# Reshaping a minibinder against a Lachnospiraceae peptidase

The target, an S24/S26 family peptidase from Lachnospiraceae: MVIFDTEEYIDSLISVLQEGREVPLLVVGHSMEPFLVHERDTVLLSPVSRMLRKGDIALFKRNNGQYILHRIYKIKDNVVYFVGDNQNLCDVEGPIKIEQICAMVYSAKRHGMEIHETDFIWRFFQREWLWTIRWRPYMKKLLALAYRNK

The starting minibinder: SRDARIAEIMMKIIDTVEEKEISNPQVFNVLAALFVLMRNDPDEDIEDLKREAQSKIDKVEDPDLRELLGQLFYLMLN

The site is a mostly helical stretch near the target's C-terminal end. Its greasy residues include Phe124, Trp135, Tyr138, Met139 and Leu142, with charges at Glu128, Arg134 and Lys141. The starting binder lays its first two helices against this surface. It is 78 residues long, so any residue numbered above 100 belongs to the target.

All structures and outcomes here come from computation, and none from experiment. Each round mutates the running best and is compared with it.

## Round 1: Asp3 to Asn, Ala7 to Ile, Glu18 to Lys, Phe35 to Tyr

What do these mutations do together? They make a far poorer predicted binder, which cannot be placed reliably on the target. Asp3 and Glu18 originally form salt bridges with Arg134 and Lys141, so losing both negative charges may hurt. Ala7, against Tyr138, and Phe35, in a greasy patch, also change, so blame cannot be assigned.

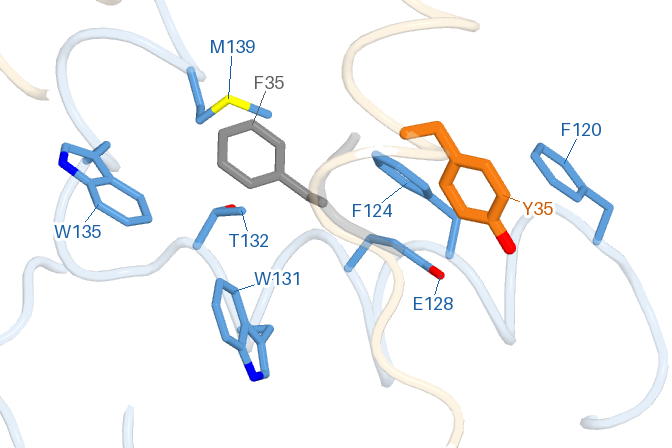
Phe35 to Tyr near Trp131, Thr132, Trp135 and Met139, with the variant laid onto the earlier pose, the old side chain gray, the new one orange and target residues blue. These views use one predicted model apiece and draw its polar contacts as dashes; a bond that most other predictions lack is treated as absent in the text.

## Round 2: Met11 to Gln

Does a polar side chain suit this spot on helix 1? Predicted binding is improved, and Gln11 is kept. Both residues rest against Tyr138, so the contacts don't explain the gain. Glutamine may preserve the packing while sitting more comfortably in water.

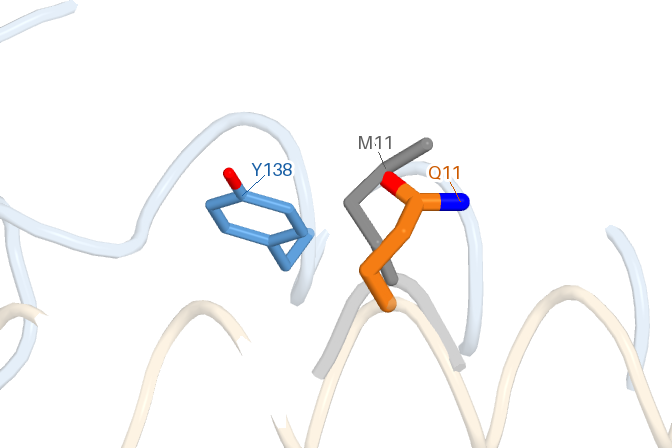
Met11 to Gln beside Tyr138.

## Round 3: Glu18 to Ser

What about a short, neutral residue late in helix 1? The variant is predicted to bind worse. Ser18 still meets Leu145 but gives up the salt bridge to Lys141, and the binder's Asp3 loses hold of Trp135. Either loss could contribute.

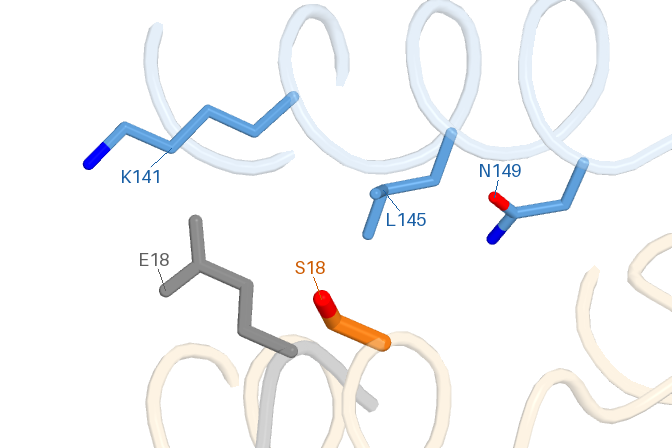
Glu18 to Ser near Lys141, Leu145 and Asn149.

## Round 4: Asp3 to Gln

Can an amide replace the acid at the start of helix 1? Predicted binding is reduced. Asp3 pairs with Arg134 and engages Trp135 through packing and a backbone hydrogen bond, whereas Gln3 only grazes Arg134. A short acid seems to anchor this end better.

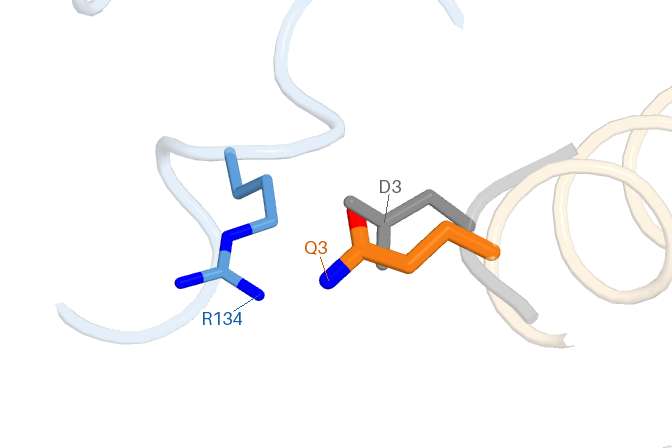
Asp3 to Gln beside Arg134, with the old binder laid onto the new pose.

## Round 5: Met38 to Tyr

How does an aromatic ring fare here on helix 2? It gives a better predicted binder, and Tyr38 joins Gln11 in the running best. The partners remain Trp131 and Trp135, but a flat, rigid ring may fit them better than flexible methionine.

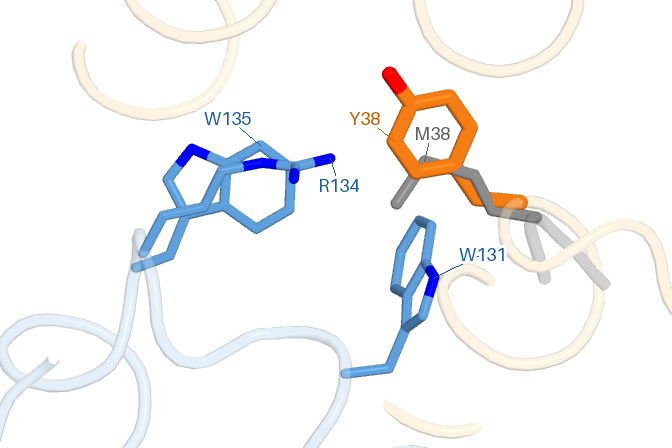
Met38 to Tyr near Trp131, Arg134 and Trp135.

## Round 6: Ile14 to Val

Does one methyl group matter midway along helix 1? Here it does: predicted binding is reduced. Val14 keeps Tyr138, Lys141 and Leu142 as partners. Around it, Ile13 and Val17 reach Leu142, while Met10 leaves Trp135 and Glu18 leaves Leu145. The cost may lie in this repacking.

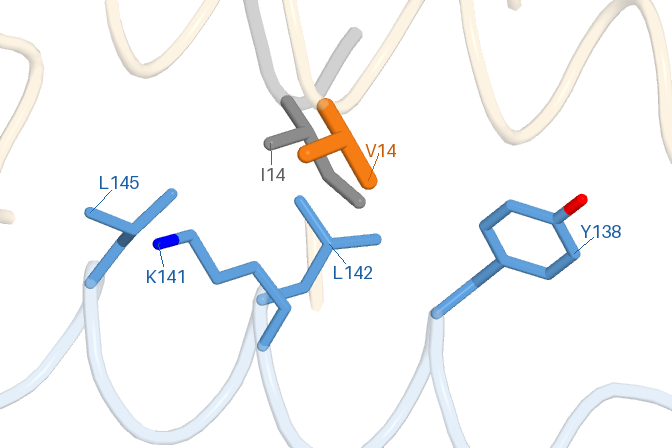
Ile14 to Val among Tyr138, Lys141, Leu142 and Leu145.

## Round 7: Ala7 to Gly, Ile14 to Val, Val17 to Leu, Pro25 to Phe

How does this mix of smaller and larger residues fare? It is predicted to bind far worse. Gly7 and Val14 no longer pack against Tyr138, Leu17 only brushes Leu145, and Phe25 loses proline's contact with Tyr147. The binder's Ile22 also drops its backbone hydrogen bond to Arg148, suggesting a widely loosened interface.

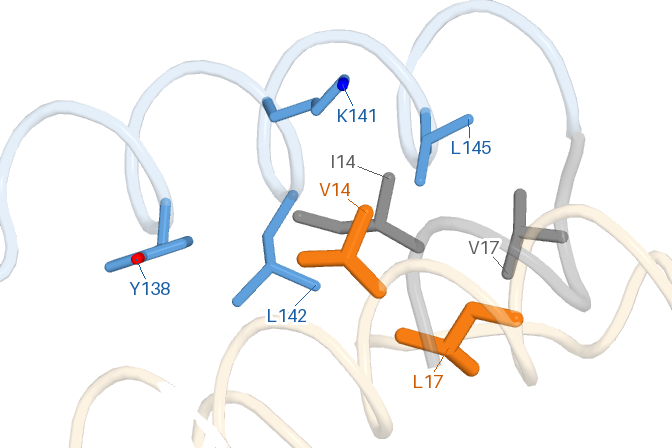
Ile14 to Val and Val17 to Leu near Tyr138, Lys141, Leu142 and Leu145.

## Round 8: Ala7 to Gly, Asn24 to Ser, Phe28 to Leu, Phe35 to Leu

What happens when all four side chains shrink? Predicted binding is greatly reduced. Leu28 gains Ala146 but lacks the ring's reach to Phe124, Trp129 and Met139. Leu35 shifts from Trp135 and Met139 toward Phe124 and Glu128, while Gly7 and Ser24 offer little contact. Leaving Met139 uncovered by both leucines may be costly.

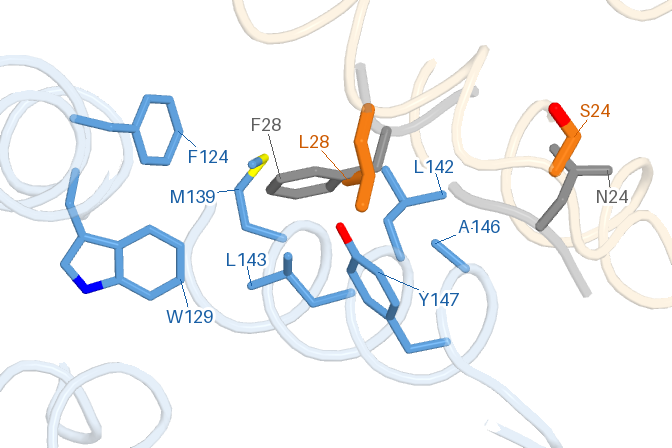
Phe28 to Leu and Asn24 to Ser, with Phe124, Trp129, Met139, Leu142, Leu143 and Ala146.

## Round 9: Ala7 to Gly, Ile14 to Val, Phe28 to Leu, Phe35 to Met

And this set, spread over both helices? The result is a better predicted binder, and all four mutations carry forward. Gly7 lightly touches Tyr138, Val14 keeps its partners, and Leu28 narrows to Leu142 and Leu143. Met35 leaves Trp135 but spans Phe124, Glu128, Trp129, Thr132 and Met139.

The other three mutations have all appeared in losing designs, so flexible Met35 plausibly compensates by covering surface that Phe28 vacates. No variant tests it alone.

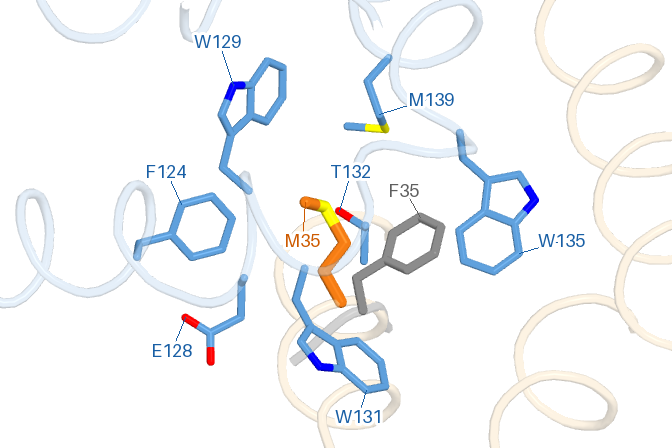
Phe35 to Met among Phe124, Glu128, Trp129, Thr132 and Met139.

## Round 10: Leu31 to Glu

Can the middle of helix 2 take a charge? The variant is a far poorer predicted binder. Leu31 packs against Met139, while Glu31 merely skims Met139, Leu142 and Leu143. The binder's Leu28 and Ala32 lose their packing too. A carboxylate is costly to strip of water, and these greasy neighbours probably offer nothing in return.

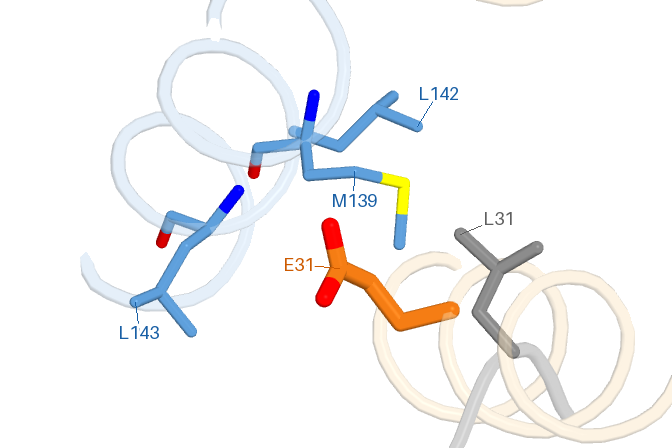
Leu31 to Glu near Met139, Leu142 and Leu143.

## Round 11: Glu21 to Gln

Does the charge in the loop after helix 1 matter? Predicted binding is essentially unchanged, so the running best stands. A backbone hydrogen bond to Arg148 fades to a light touch, suggesting that it contributes little.

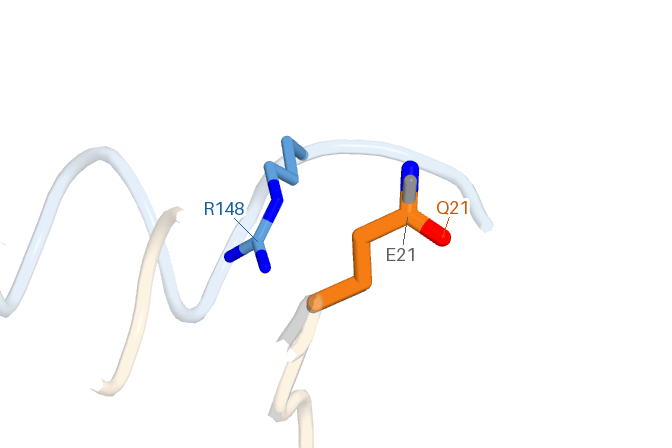
Glu21 to Gln beside Arg148.

## Round 12: Glu8 to Ala

What does trimming this helix 1 residue do? Predicted binding stays about the same, and the mutation is not kept. Neither side chain makes lasting contact with the target, which likely explains the indifference.

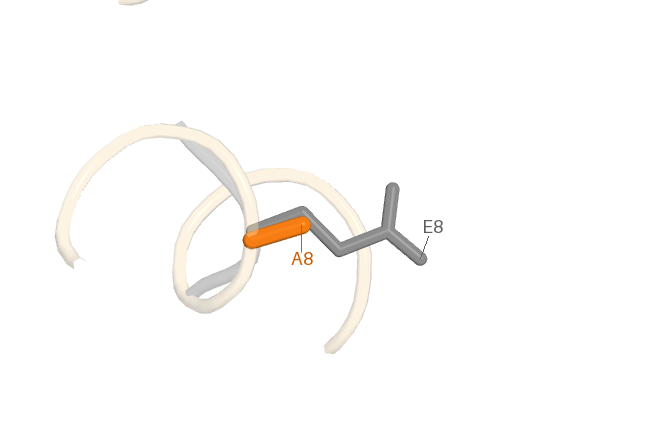
Glu8 to Ala, with no target residue close enough to draw.

## Round 13: Asp3 to Glu, Glu18 to Asn, Ser23 to Asp, Met35 to Phe

How do three polar swaps combine with a restored ring? They are predicted to bind far worse. Glu3 keeps the Arg134 salt bridge but loses Trp135, Asn18 cannot pair with Lys141, and Asp23 makes only glancing contacts. Phe35 returns to Trp135, abandoning Phe124, Glu128 and Trp129. That fits the idea that Leu28 needs Met35 nearby, without proving it.

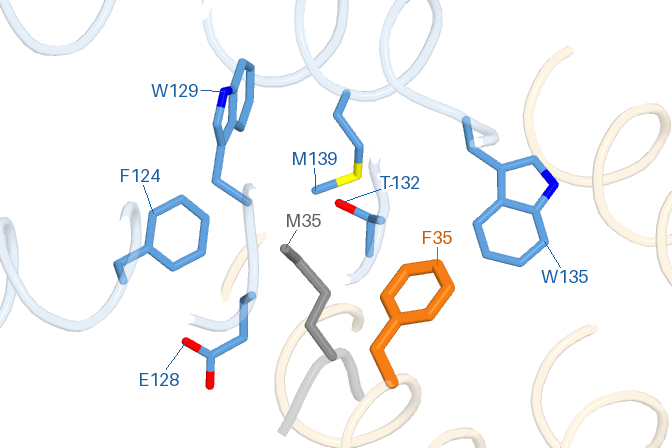
Met35 to Phe among Phe124, Glu128, Trp129, Thr132, Trp135 and Met139.

## Round 14: Glu21 to Gln, Ile46 to Met, Phe73 to Met, Met76 to Phe

What if helices 3 and 4 change along with the loop? Predicted binding is improved, and all four mutations are kept. Phe76 brings helix 4 into contact with Trp135. Met46 and Met73 stay off the target, and Gln21, neutral on its own, again just brushes Arg148.

Met10 gains Met139 and Leu31 gains Leu142, while the salt bridge from Glu18 to Lys141 disappears. The new aromatic contact is a tempting explanation, but changes within the binder could matter too.

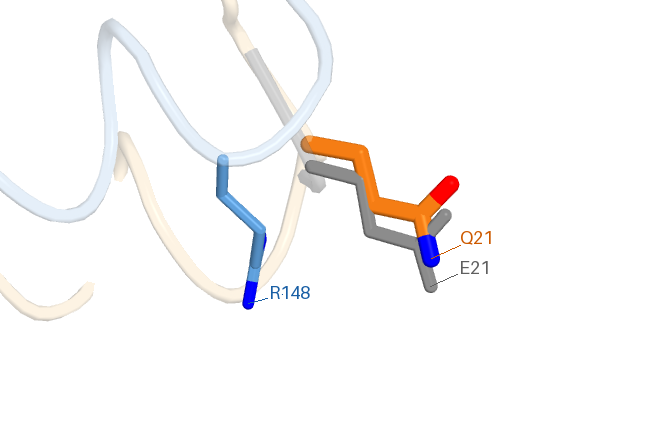
Glu21 to Gln next to Arg148.

## Round 15: Asp3 to Ala, Val14 to Ala, Tyr38 to Trp, Phe76 to Leu

Where do three smaller residues and a larger ring lead? To a far poorer predicted binder, with no dependable bound arrangement. Ala3 cannot pair with Arg134, and Ala14 offers less bulk for Leu142. Tyr38, by now against Thr132, and Phe76, against Trp135, change as well, so the cause is unresolved.

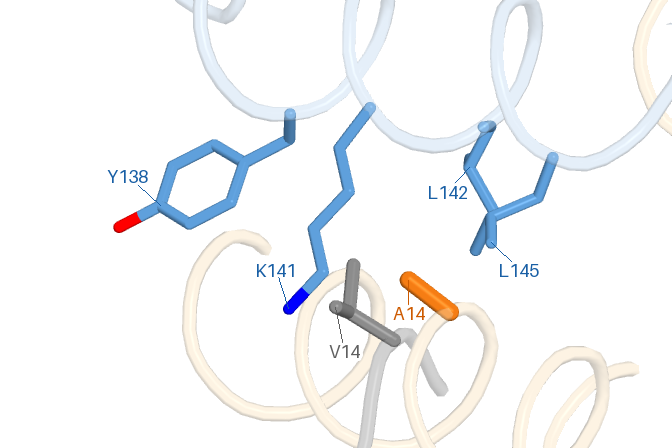
Val14 to Ala near Tyr138, Lys141, Leu142 and Leu145.

## Round 16: Asp3 to Met, Ile22 to Leu, Leu28 to Phe, Phe76 to Trp

How does a bulkier set perform? Predicted binding is greatly reduced. Met3 touches Arg134 and Trp135 without a salt bridge, and Phe28 moves off Leu142 toward Ala146 and Tyr147. Trp76 stays on Trp135, and Leu22 adds a backbone hydrogen bond to Asn149. The lost charge and shifted packing may both contribute.

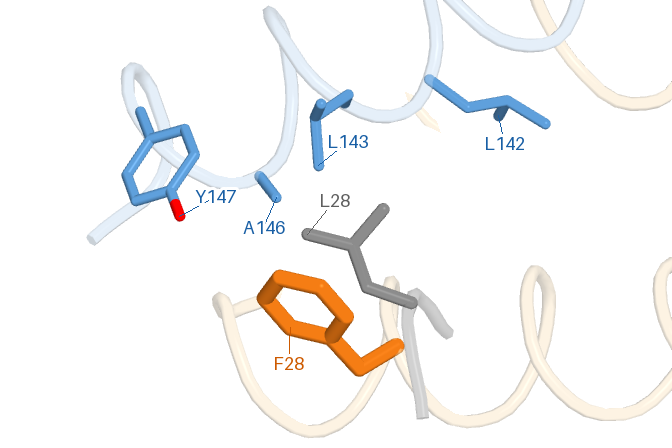
Leu28 to Phe near Leu142, Leu143, Ala146 and Tyr147.

## Round 17: Ile6 to Thr, Glu18 to Tyr, Gln21 to Arg, Phe76 to Leu

What comes of these scattered substitutions? Predicted binding is about unchanged, and none is adopted. Thr6 and Leu76 still meet Trp135, and Tyr18 still meets Leu145, although Arg21 puts a like charge near Arg148. These positions seem tolerant, unless gains and losses cancel.

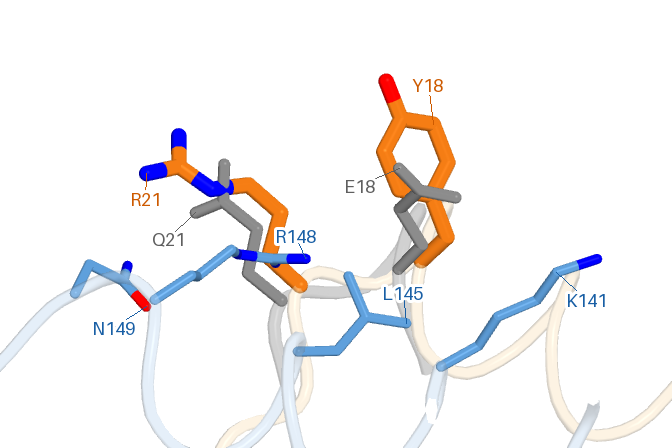
Glu18 to Tyr and Gln21 to Arg near Lys141, Leu145, Arg148 and Asn149.

## Round 18: Ile6 to Trp, Gly7 to Trp, Met10 to Val, Tyr38 to Met

What does a set with two new tryptophans do? It is predicted to bind far worse. All four new residues touch Trp135, but Gly7's backbone hydrogen bond to Tyr138 goes, Val10 misses Met139, and Met38 leaves Thr132. Ile13 and Leu28 also come off Leu142, suggesting that the added bulk displaces the binder from the central greasy patch.

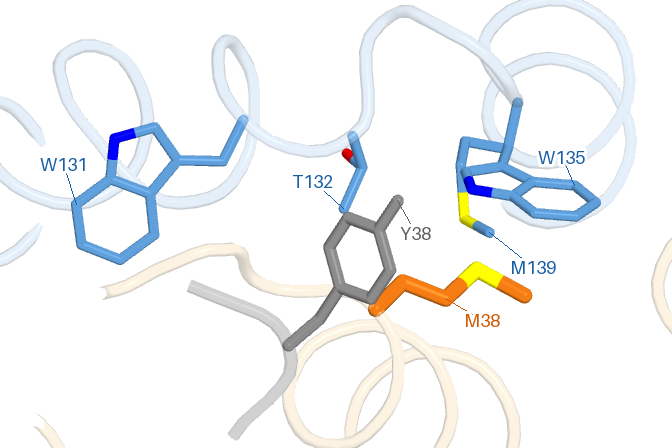
Tyr38 to Met among Trp131, Thr132, Trp135 and Met139.

## The final design

The best design comes from round 14 and includes the mutations kept in rounds 2, 5 and 9. It is a far better predicted binder than the start, with a confidently modelled interface.

Its sequence: SRDARIGEIMQKIVDTVEEKQISNPQVLNVLAALMVLYRNDPDEDMEDLKREAQSKIDKVEDPDLRELLGQLMYLFLN

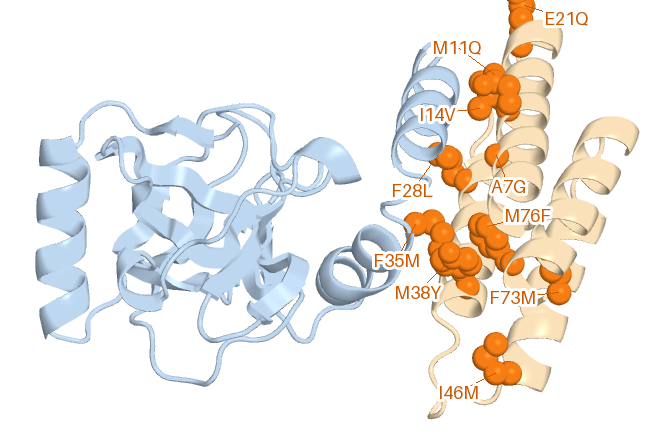
The final complex, with the target pale blue, the binder pale orange and side chains that differ from the start as orange spheres.

## What this target wants

The predictions favor a continuous hydrophobic face over the target's Met139, Leu142 and Leu143, supplied by the binder's Met10, Ile13, Val14, Val17, Leu28 and Leu31. Met35 extends that face to Phe124 and Trp129. These choices appear interdependent, since Val14 loses alone but belongs to a winning combination.

Around this core, the predictions favor a short acid at position 3 for Arg134, glutamine at 11 against Tyr138, and tyrosine at 38. Ile6 and Phe76 cover Trp135, though both may be replaceable, and Arg39 pairs with Glu128 but is never varied. Glu18 does better than serine, yet its salt bridge appears dispensable. Positions 8 and 21 tolerate the single mutations tried.

The clearest things to avoid are a negative charge at position 31 and loss of the acid at 3. Bulky residues at 7 also look risky, although they are only tested alongside other mutations.